The target is Toxin-antitoxin system antitoxin component, TIGR02293 family.

Target sequence: MTTVSPAKIAAVMALTPLPRSFAELDDRVRGGLPKSALRASVEHVARTTEERRNLLFRIIPEATFKRRRDLLNPDESEKAERLARVFATAEYVWDSEADAREFLNIPHPLLDGRTPLDVSMTELGARRVEELLWKLFYGIPA

Starting nanobody, numbered sequentially along the chain: QVQLQESGGGLVQPGGSLRLSCAASGTITNNNYMGWYRQAPGKERELVASIYGPDATYYAESVEGRFTISRDNVKNTLYLQMNSLKPEDTAMYYCRDFTRKSWGQGTQVTVSS

Modelled complex:
Amino acid sequence: MTTVSPAKIAAVMALTPLPRSFAELDDRVRGGLPKSALRASVEHVARTTEERRNLLFRIIPEATFKRRRDLLNPDESEKAERLARVFATAEYVWDSEADAREFLNIPHPLLDGRTPLDVSMTELGARRVEELLWKLFYGIPA
Amino acid sequence: QVQLQESGGGLVQPGGSLRLSCAASGTITNNNYMGWYRQAPGKERELVASIYGPDATYYAESVEGRFTISRDNVKNTLYLQMNSLKPEDTAMYYCRDFTRKSWGQGTQVTVSS
């Protein structure tokens, strides 16, 4: 099964140093990602400043986010990594950040007219979006 | 390297119909992801309708029930049948092949009394 590298996922989250393996990335997620990882991921995906704020606070309530000193909790960190993984996959498939962002933000016929971004807000939905992206990349029949 | 060419635009009265065509230089298959966008003066380009595989379609709420997207794989052509046209449908209409990352040059639709 084709997947984007942990380095590409981490780059979306602006993590430094870049992880060398999925095990290392998983360890960082379990330990709590910095608040900046979620902000960086949202900045790639959202088209406008207003959409950026709305998406951020869909993932973590505003009051909770403001209370976080440095690190997200593990659940919030998993959501940040999931968003980053979906974006990294879209960027790889479309070979363009702008095209990846557009794909995530327009309704898709195979997603019942929902946007890939909206569908990606759950783990199973994110998997559906990643599978769709790989179908587009390899030209696999529907 | 798919080239797309739109046609069928024009001036039409409210309530009228037009059929847009988008001729592709390559083979269109059922696994192609294609669509129609439109852009009115001073507005952002917006997705109007899209089609994926043999029968999966999407329509913007503003055109649902009035527009129909279809394709003919033998003729390598994507269509947009536009019925019950309104002045707010006035825009440049663009064909897009998402799979091959191609855009057409656009065809103007003007709905005016």
């Amino acid at each position: 099964m084709t997947t984007v590298s942990p380095a590409k996922i981490a780059a979306v989250m602006a993590l430094t140093p870049l992880p060398r393996s999925f095990a290392e990335l998983d360890d960082r997620v379990r330990g709590g990602l910095p608040k900046s990882a979620l902000r960086a991921s949202v900045e790639h995906v959202a088209r406008t400043t207003e959409e950026r704020r709305n998406l951020l606070f869909r993932i973590i309530p505003e009051a909770t986010f403001k209370r976080r000193r440095d690190l997200l909790n593990p659940d919030e960190s998993e959501k940040a990594e999931r968003l980053a993984r979906v974006f990294a996959t879209a960027e790889y498939v479309w070979d363009s950040e702008a095209d990846a962002r557009e794909f995530l933000n327009i309704p898709h016929p195979l997603l019942d007219g929902r946007t890939p971004l909206d569908v990606s807000m759950t783990e199973l939905g994110a998997r559906r979006v990643e599978e769709l992206l790989w179908k587009l990349f390899y030209g696999i029949p529907a | 390297q798919v080239q797309l060419q739109e046609s069928g635009g024009g001036l039409v009265q409210p309530g009228g119909s037009l059929r847009l065509s988008c001729a592709a230089s390559g083979t269109i298959t059922n696994n192609n992801y294609m669509g129609w966008y439109r852009q009115a003066p001073g507005k952002e380009r917006e997705l109007v309708a899209s089609i994926y595989g043999p029968d999966a379609t999407y329509y913007a709420e503003s055109v649902e029930g009035r527009f129909t997207i279809s394709r003919d794989n033998v003729k390598n052509t994507l269509y947009l049948q536009m019925n019950s046209l309104k002045p707010e449908d006035t825009a440049m209409y663009y064909c897009r092949d998402f799979t091959r990352k191609s855009w057409g040059q656009g065809t103007q639709v003007t709905v005016s009394s």

Every structure and binding effect described here is a computational prediction, not a measurement.

The first variant is Y52M, in the binder's CDR2. The original tyrosine rests against target residues H108, P109, L110 and A142. Here's my read on Y52M: probably a gain in predicted affinity over the starting design. Methionine keeps target H108 and L110, gives up P109 and A142, and reaches L132, K135 and L136 on a target helix. A flexible, nonpolar chain may be able to follow that surface where a rigid ring cannot. Y52M is carried forward.

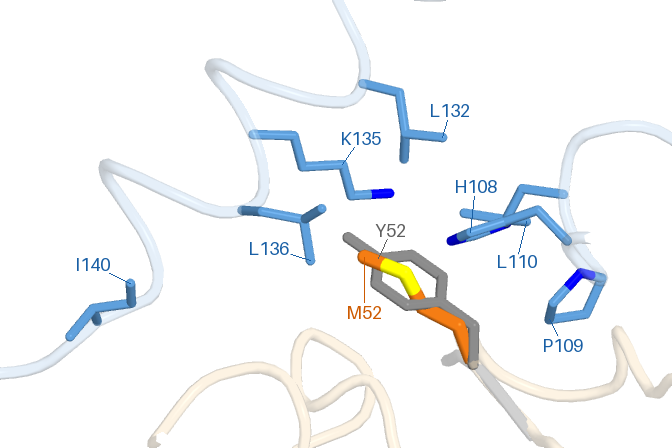
Y52M, with the old side chain in gray, the new one in orange, and target residues including H108, L110, L132, K135 and L136 in blue. Throughout, dashed lines are the polar contacts of just the one model drawn; only those that persist from model to model count as bonds in the text.

Next is Y58V+F98L. Binder Y58, in CDR2, lies against target P107, P109 and G113, while binder F98, in CDR3, touches target W94 and I106. The affinity prediction for Y58V+F98L is a large decline from the best design so far. The model finds no reliable bound arrangement, so there are no new contacts to inspect. Trading two aromatic rings for smaller side chains plausibly removes too much packing surface, but I can't divide the blame between them.

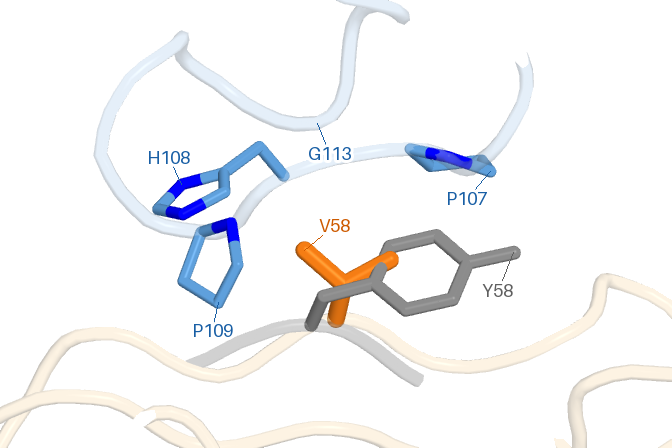
The Y58V change, with target P107, H108, P109 and G113.

Y33L changes a CDR1 tyrosine that contacts target H108, P109 and L136. In the model, Y33L renders the binder much less sticky toward the target than the best design so far. Where the leucine would sit is uncertain. Since leucine is hydrophobic too, my inference is that this position needs the breadth or flat face of a ring as well as a greasy surface.

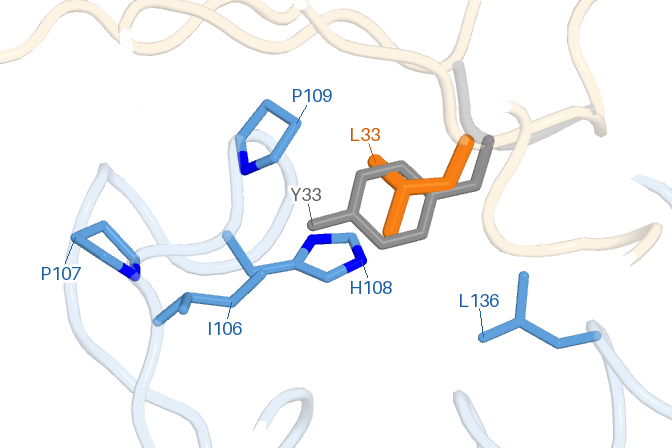
Y33L, shown with target I106, P107, H108, P109 and L136.

Y33W+M52Q alters both CDR1 and CDR2. Binder Y33 touches target H108, P109 and L136, and binder M52 touches target H108, L110, L132, K135 and L136. My read on the pair: probably a gain in computed affinity over the best design so far. Binder W33 spreads across target W94, F103, I106, H108 and P109, while binder Q52 leaves the helix, hydrogen-bonds to target H108 and stays against L110.

Elsewhere, binder K101 gains a salt bridge to target D99, binder Y37 loses its hydrogen bond to target E102, and binder F98 comes off target W94. The broad indole and the new polar pairings may outweigh those losses, though neither change is tested alone. Both are carried forward, with glutamine replacing the earlier methionine.

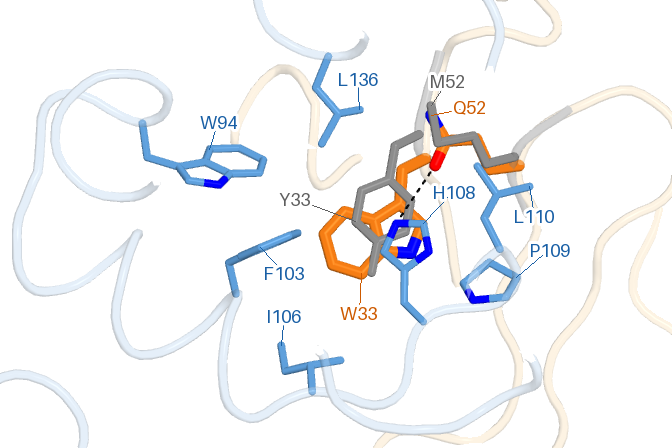
Y33W+M52Q among target W94, F103, I106, H108, P109, L110 and L136.

R96L replaces the CDR3 arginine that forms a salt bridge with target E102. Predicted affinity for R96L: a steep drop from the best design so far. No dependable picture of the complex emerges. Leucine is shorter and uncharged, so the likely problem is that the target's carboxylate is left without its partner.

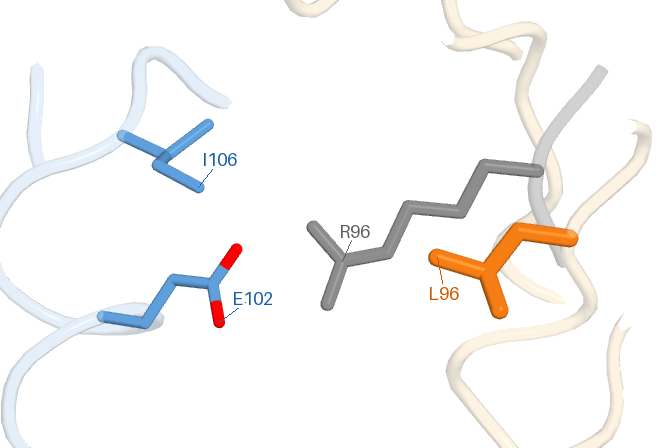
R96L beside target E102 and I106.

Y58M swaps out the CDR2 tyrosine that lies on target P107, P109 and G113. As modelled, Y58M leaves the binder less sticky than the best design so far. Methionine still meets both prolines but misses target G113, and binder Q52 picks up packing against target H108. Aromatic faces tend to sit well on proline rings, and a narrow, flexible chain is probably only a partial substitute.

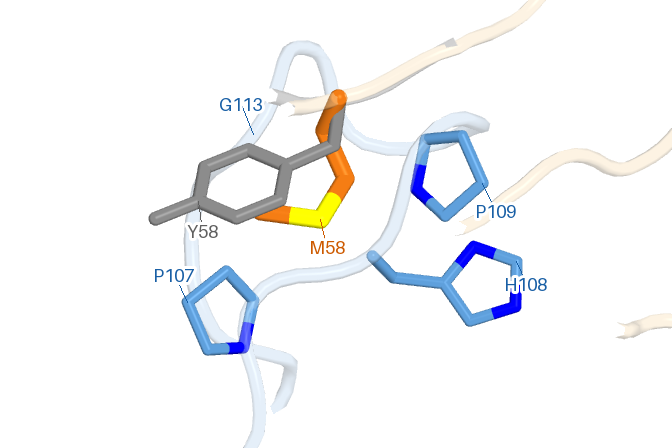
Y58M, with target P107, H108, P109 and G113.

A56M changes a CDR2 alanine whose neighbours are target P109 and L110. Here's how I read A56M: probably a large loss in predicted affinity against the best design so far. The variant can't be placed on the target with confidence. Alanine already reaches the target loop, so I suspect a longer side chain crowds it.

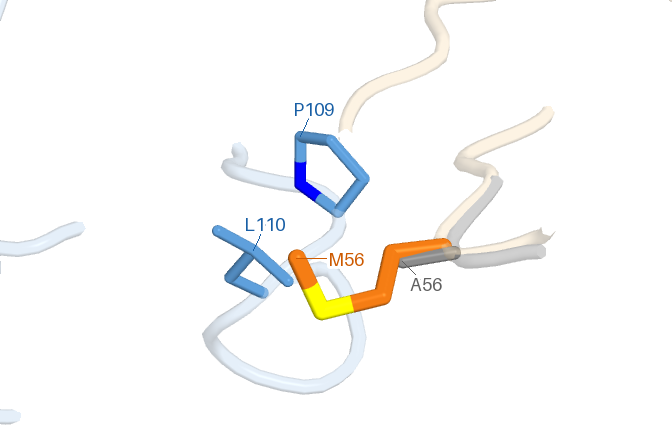
A56M laid onto the earlier design's pose, with target P109 and L110.

Y58D puts aspartate in place of the binder tyrosine covering target P107, P109 and G113. The computed affinity for Y58D falls far below that of the best design so far, and the bound geometry is unresolved. Aspartate offers little surface to the prolines, and burying its charge against them would probably cost hydration with no compensating partner.

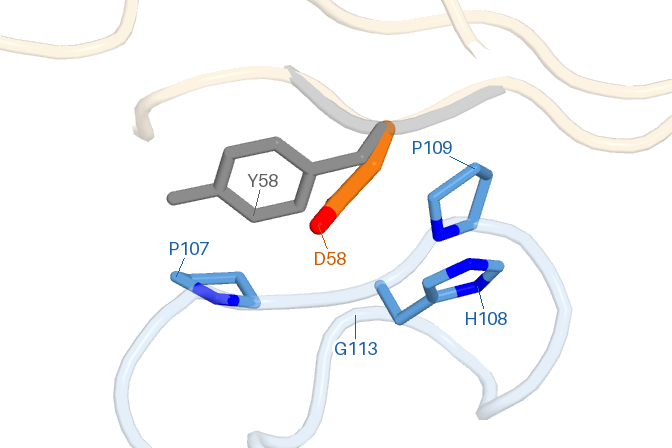
Y58D overlaid on the earlier design's pose, near target P107, H108, P109 and G113.

A56G removes the binder methyl group that sits against target P109 and L110. In the prediction, A56G makes the binder stickier toward the target than the best design so far. Glycine only grazes those residues, but binder S50 now packs against target P109, and binder N31 against target G139. The extra room or backbone freedom may let the surrounding binder surface settle closer. A56G is carried forward alongside Y33W and Q52.

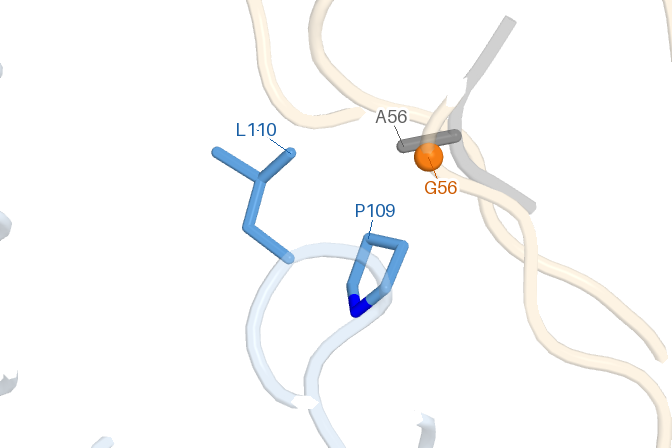
A56G next to target P109 and L110.

S50T adds a methyl group to the CDR2 serine that now touches target P109. My take on S50T: probably a large loss in modelled affinity relative to the best design so far. Threonine touches the same proline, so the contacts don't explain the result. A branched side chain might fit poorly in a tight space, but that is a guess.

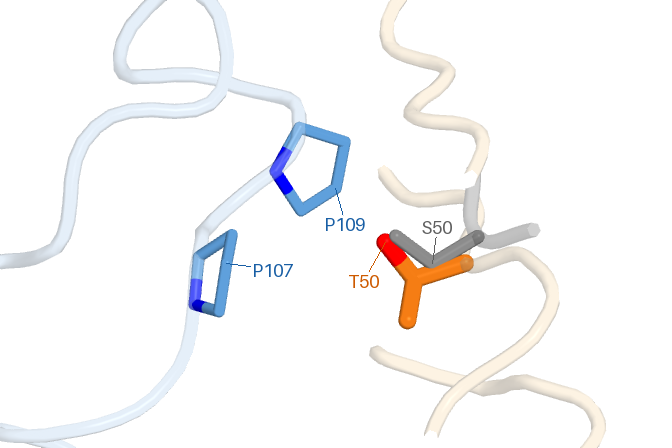
S50T, with target P107 and P109.

G56M+T57F changes adjacent CDR2 residues. Binder G56 brushes target P109 and L110, and binder T57 makes only light contact with target P109. Expected affinity for the pair: a major decline from the best design so far. The model gives no trustworthy placement. Methionine at binder position 56 already fared badly alone, so crowding there could be enough, and the effect of T57F stays unknown.

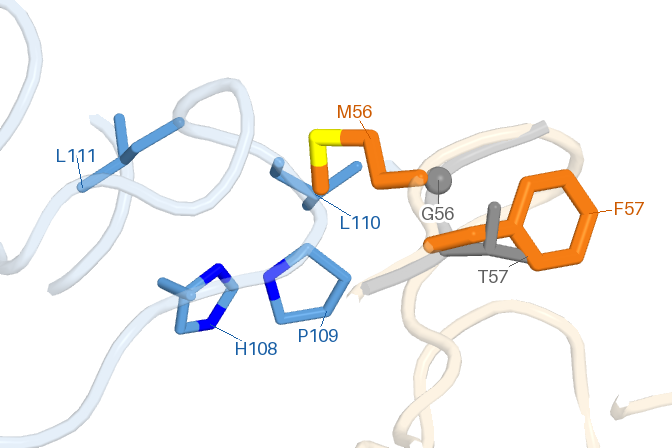
G56M+T57F laid onto the earlier design's pose, with target H108, P109, L110 and L111.

G56W puts tryptophan where the binder's glycine skims target P109 and L110. By the computation, G56W renders the binder far less sticky than the best design so far. No convincing bound structure comes out. With glycine favored over alanine, and methionine and tryptophan both strongly disfavored, the simplest reading is that this spot has very little room.

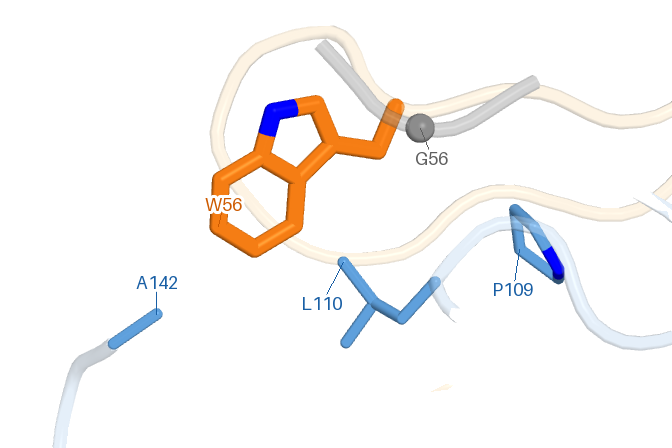
G56W near target P109, L110 and A142.

Y58F takes the hydroxyl off the CDR2 tyrosine resting on target P107, P109 and G113. Here's my read on Y58F: probably no real difference in predicted affinity from the best design so far. Phenylalanine keeps the same contacts. Set beside the methionine and aspartate results, this suggests that the ring does the work and the hydroxyl is dispensable. The design keeps its tyrosine.

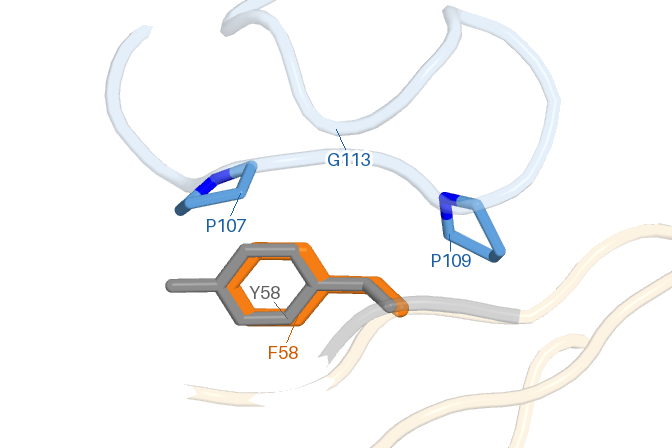
Y58F, shown with target P107, P109 and G113.

S50Q exchanges the binder serine beside target P109 for a longer polar residue. The affinity forecast for S50Q is a sharp decline from the best design so far. The glutamine's contacts can't be assigned reliably. Serine, threonine and glutamine can all form hydrogen bonds, so size looks a likelier culprit than polarity.

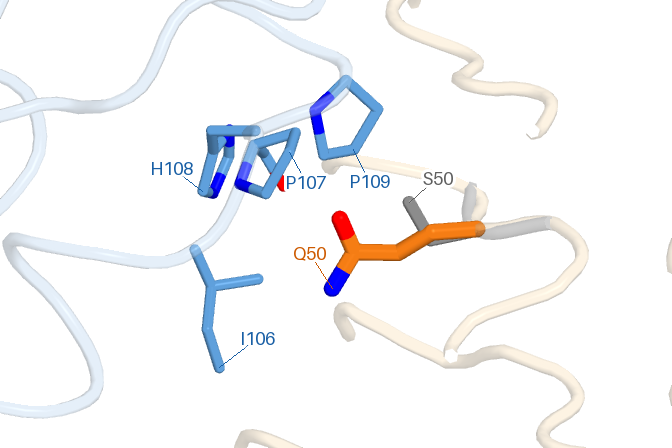
S50Q superimposed on the earlier design's pose, with target I106, P107, H108 and P109.

R96H substitutes histidine for the CDR3 arginine paired with target E102. In the model, R96H makes the binder less sticky than the best design so far. Histidine holds no consistent contact with the target, and binder N31 loses its packing against target G139. Being shorter and mostly neutral at physiological pH, histidine presumably can't sustain the salt bridge, which agrees with the leucine result.

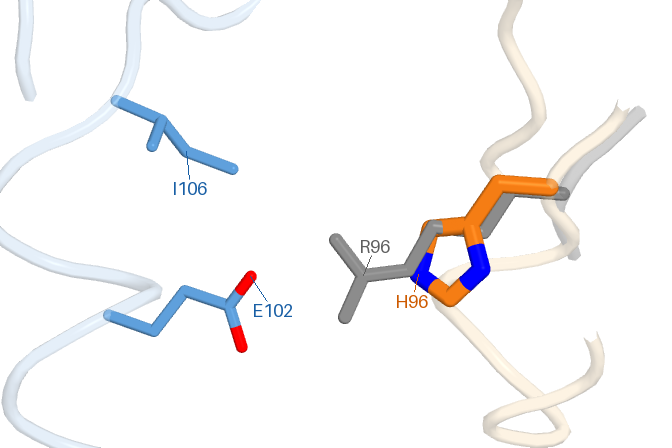
R96H, with target E102 and I106.

K101W changes a CDR3 lysine that hydrogen-bonds to the backbone of target W94, forms a salt bridge with target D99, and packs against both. I read K101W as probably a large loss in computed affinity compared with the best design so far. Tryptophan touches target W94, D99 and E102 and hydrogen-bonds to D99, but the salt bridge and backbone hydrogen bond are gone. Binder L47 gains contact with target P107, while binder W33 loses target W94 and binder S50 loses target P109. The bulky ring seems to sacrifice a charge pair and disturb packing elsewhere, despite making contacts of its own.

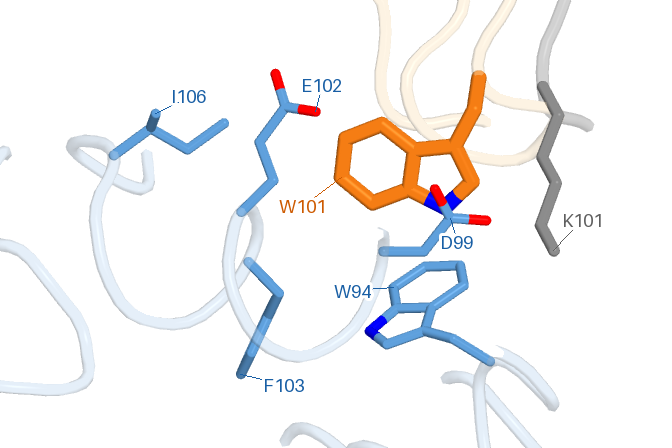
K101W among target W94, D99, E102, F103 and I106.

P54I replaces a CDR2 proline that only just reaches target A142. Predicted affinity for P54I: no real departure from the best design so far. Isoleucine finds no lasting contact with the target, so this position probably lies too near the rim to matter much. The proline stays.

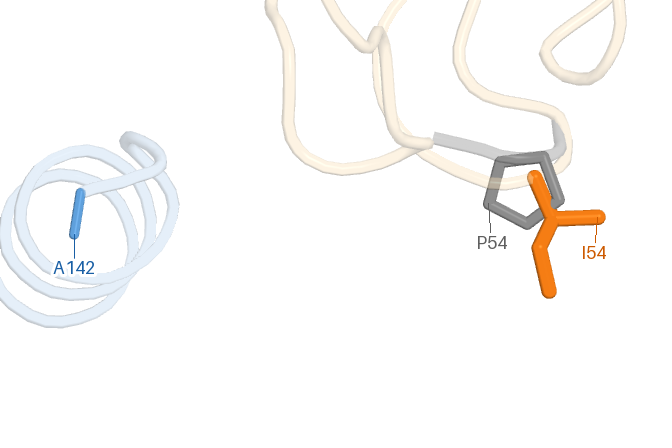
P54I, shown with target A142.

S50F introduces an aromatic ring where the binder's serine meets target P109. As modelled, S50F leaves the binder much less sticky than the best design so far, with no well-defined binding arrangement. Branched, long polar and aromatic replacements all fare badly here, which points to a limit on size.

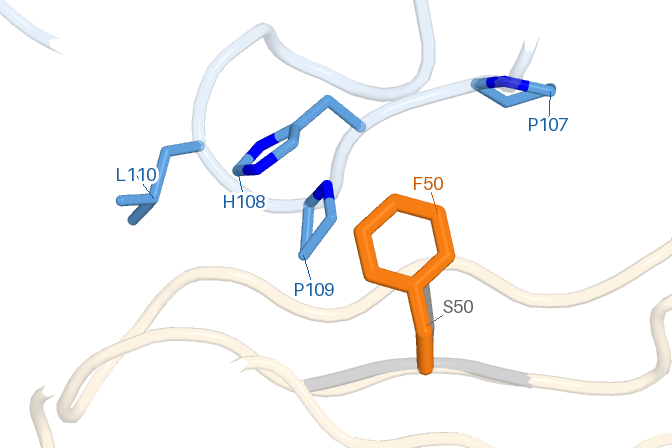
S50F laid onto the earlier design's pose, with target P107, H108, P109 and L110.

The best design overall is Y33W+Y52Q+A56G relative to the starting nanobody. It is predicted to bind far better than the start, and confidence in its modelled interface is moderate.

Final sequence: QVQLQESGGGLVQPGGSLRLSCAASGTITNNNWMGWYRQAPGKERELVASIQGPDGTYYAESVEGRFTISRDNVKNTLYLQMNSLKPEDTAMYYCRDFTRKSWGQGTQVTVSS

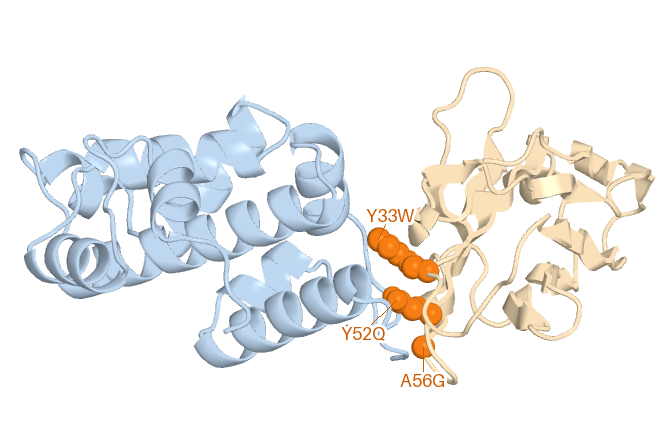
The whole final complex, with the target in pale blue, the binder in pale orange, and the side chains that differ from the start as orange spheres.

So what does this target want from a binder? The predictions favor aromatic rings around the target loop from I106 to G113. At binder position 33, tryptophan covers part of that loop and extends to target W94 and F103. It is favored together with glutamine at binder position 52, which hydrogen-bonds to target H108, although their separate contributions are unknown. Methionine at 52 also improves on the starting tyrosine. At binder position 58, either tyrosine or phenylalanine suits target P107, P109 and G113.

Close to target P109, the predictions favor small binder residues: serine at 50 and glycine at 56. Facing the target's acidic helix residues, they favor long, positively charged side chains, with binder R96 pairing with target E102, and binder K101 engaging target D99 and the backbone of target W94. Binder N31 adds a contact with target G139 but is never varied, while binder position 54 accepts isoleucine with no apparent benefit.

On these predictions, the things to avoid in the binder are non-aromatic replacements at 33 or 58, added bulk at 50 or 56, and loss of the positive charge at 96 or 101.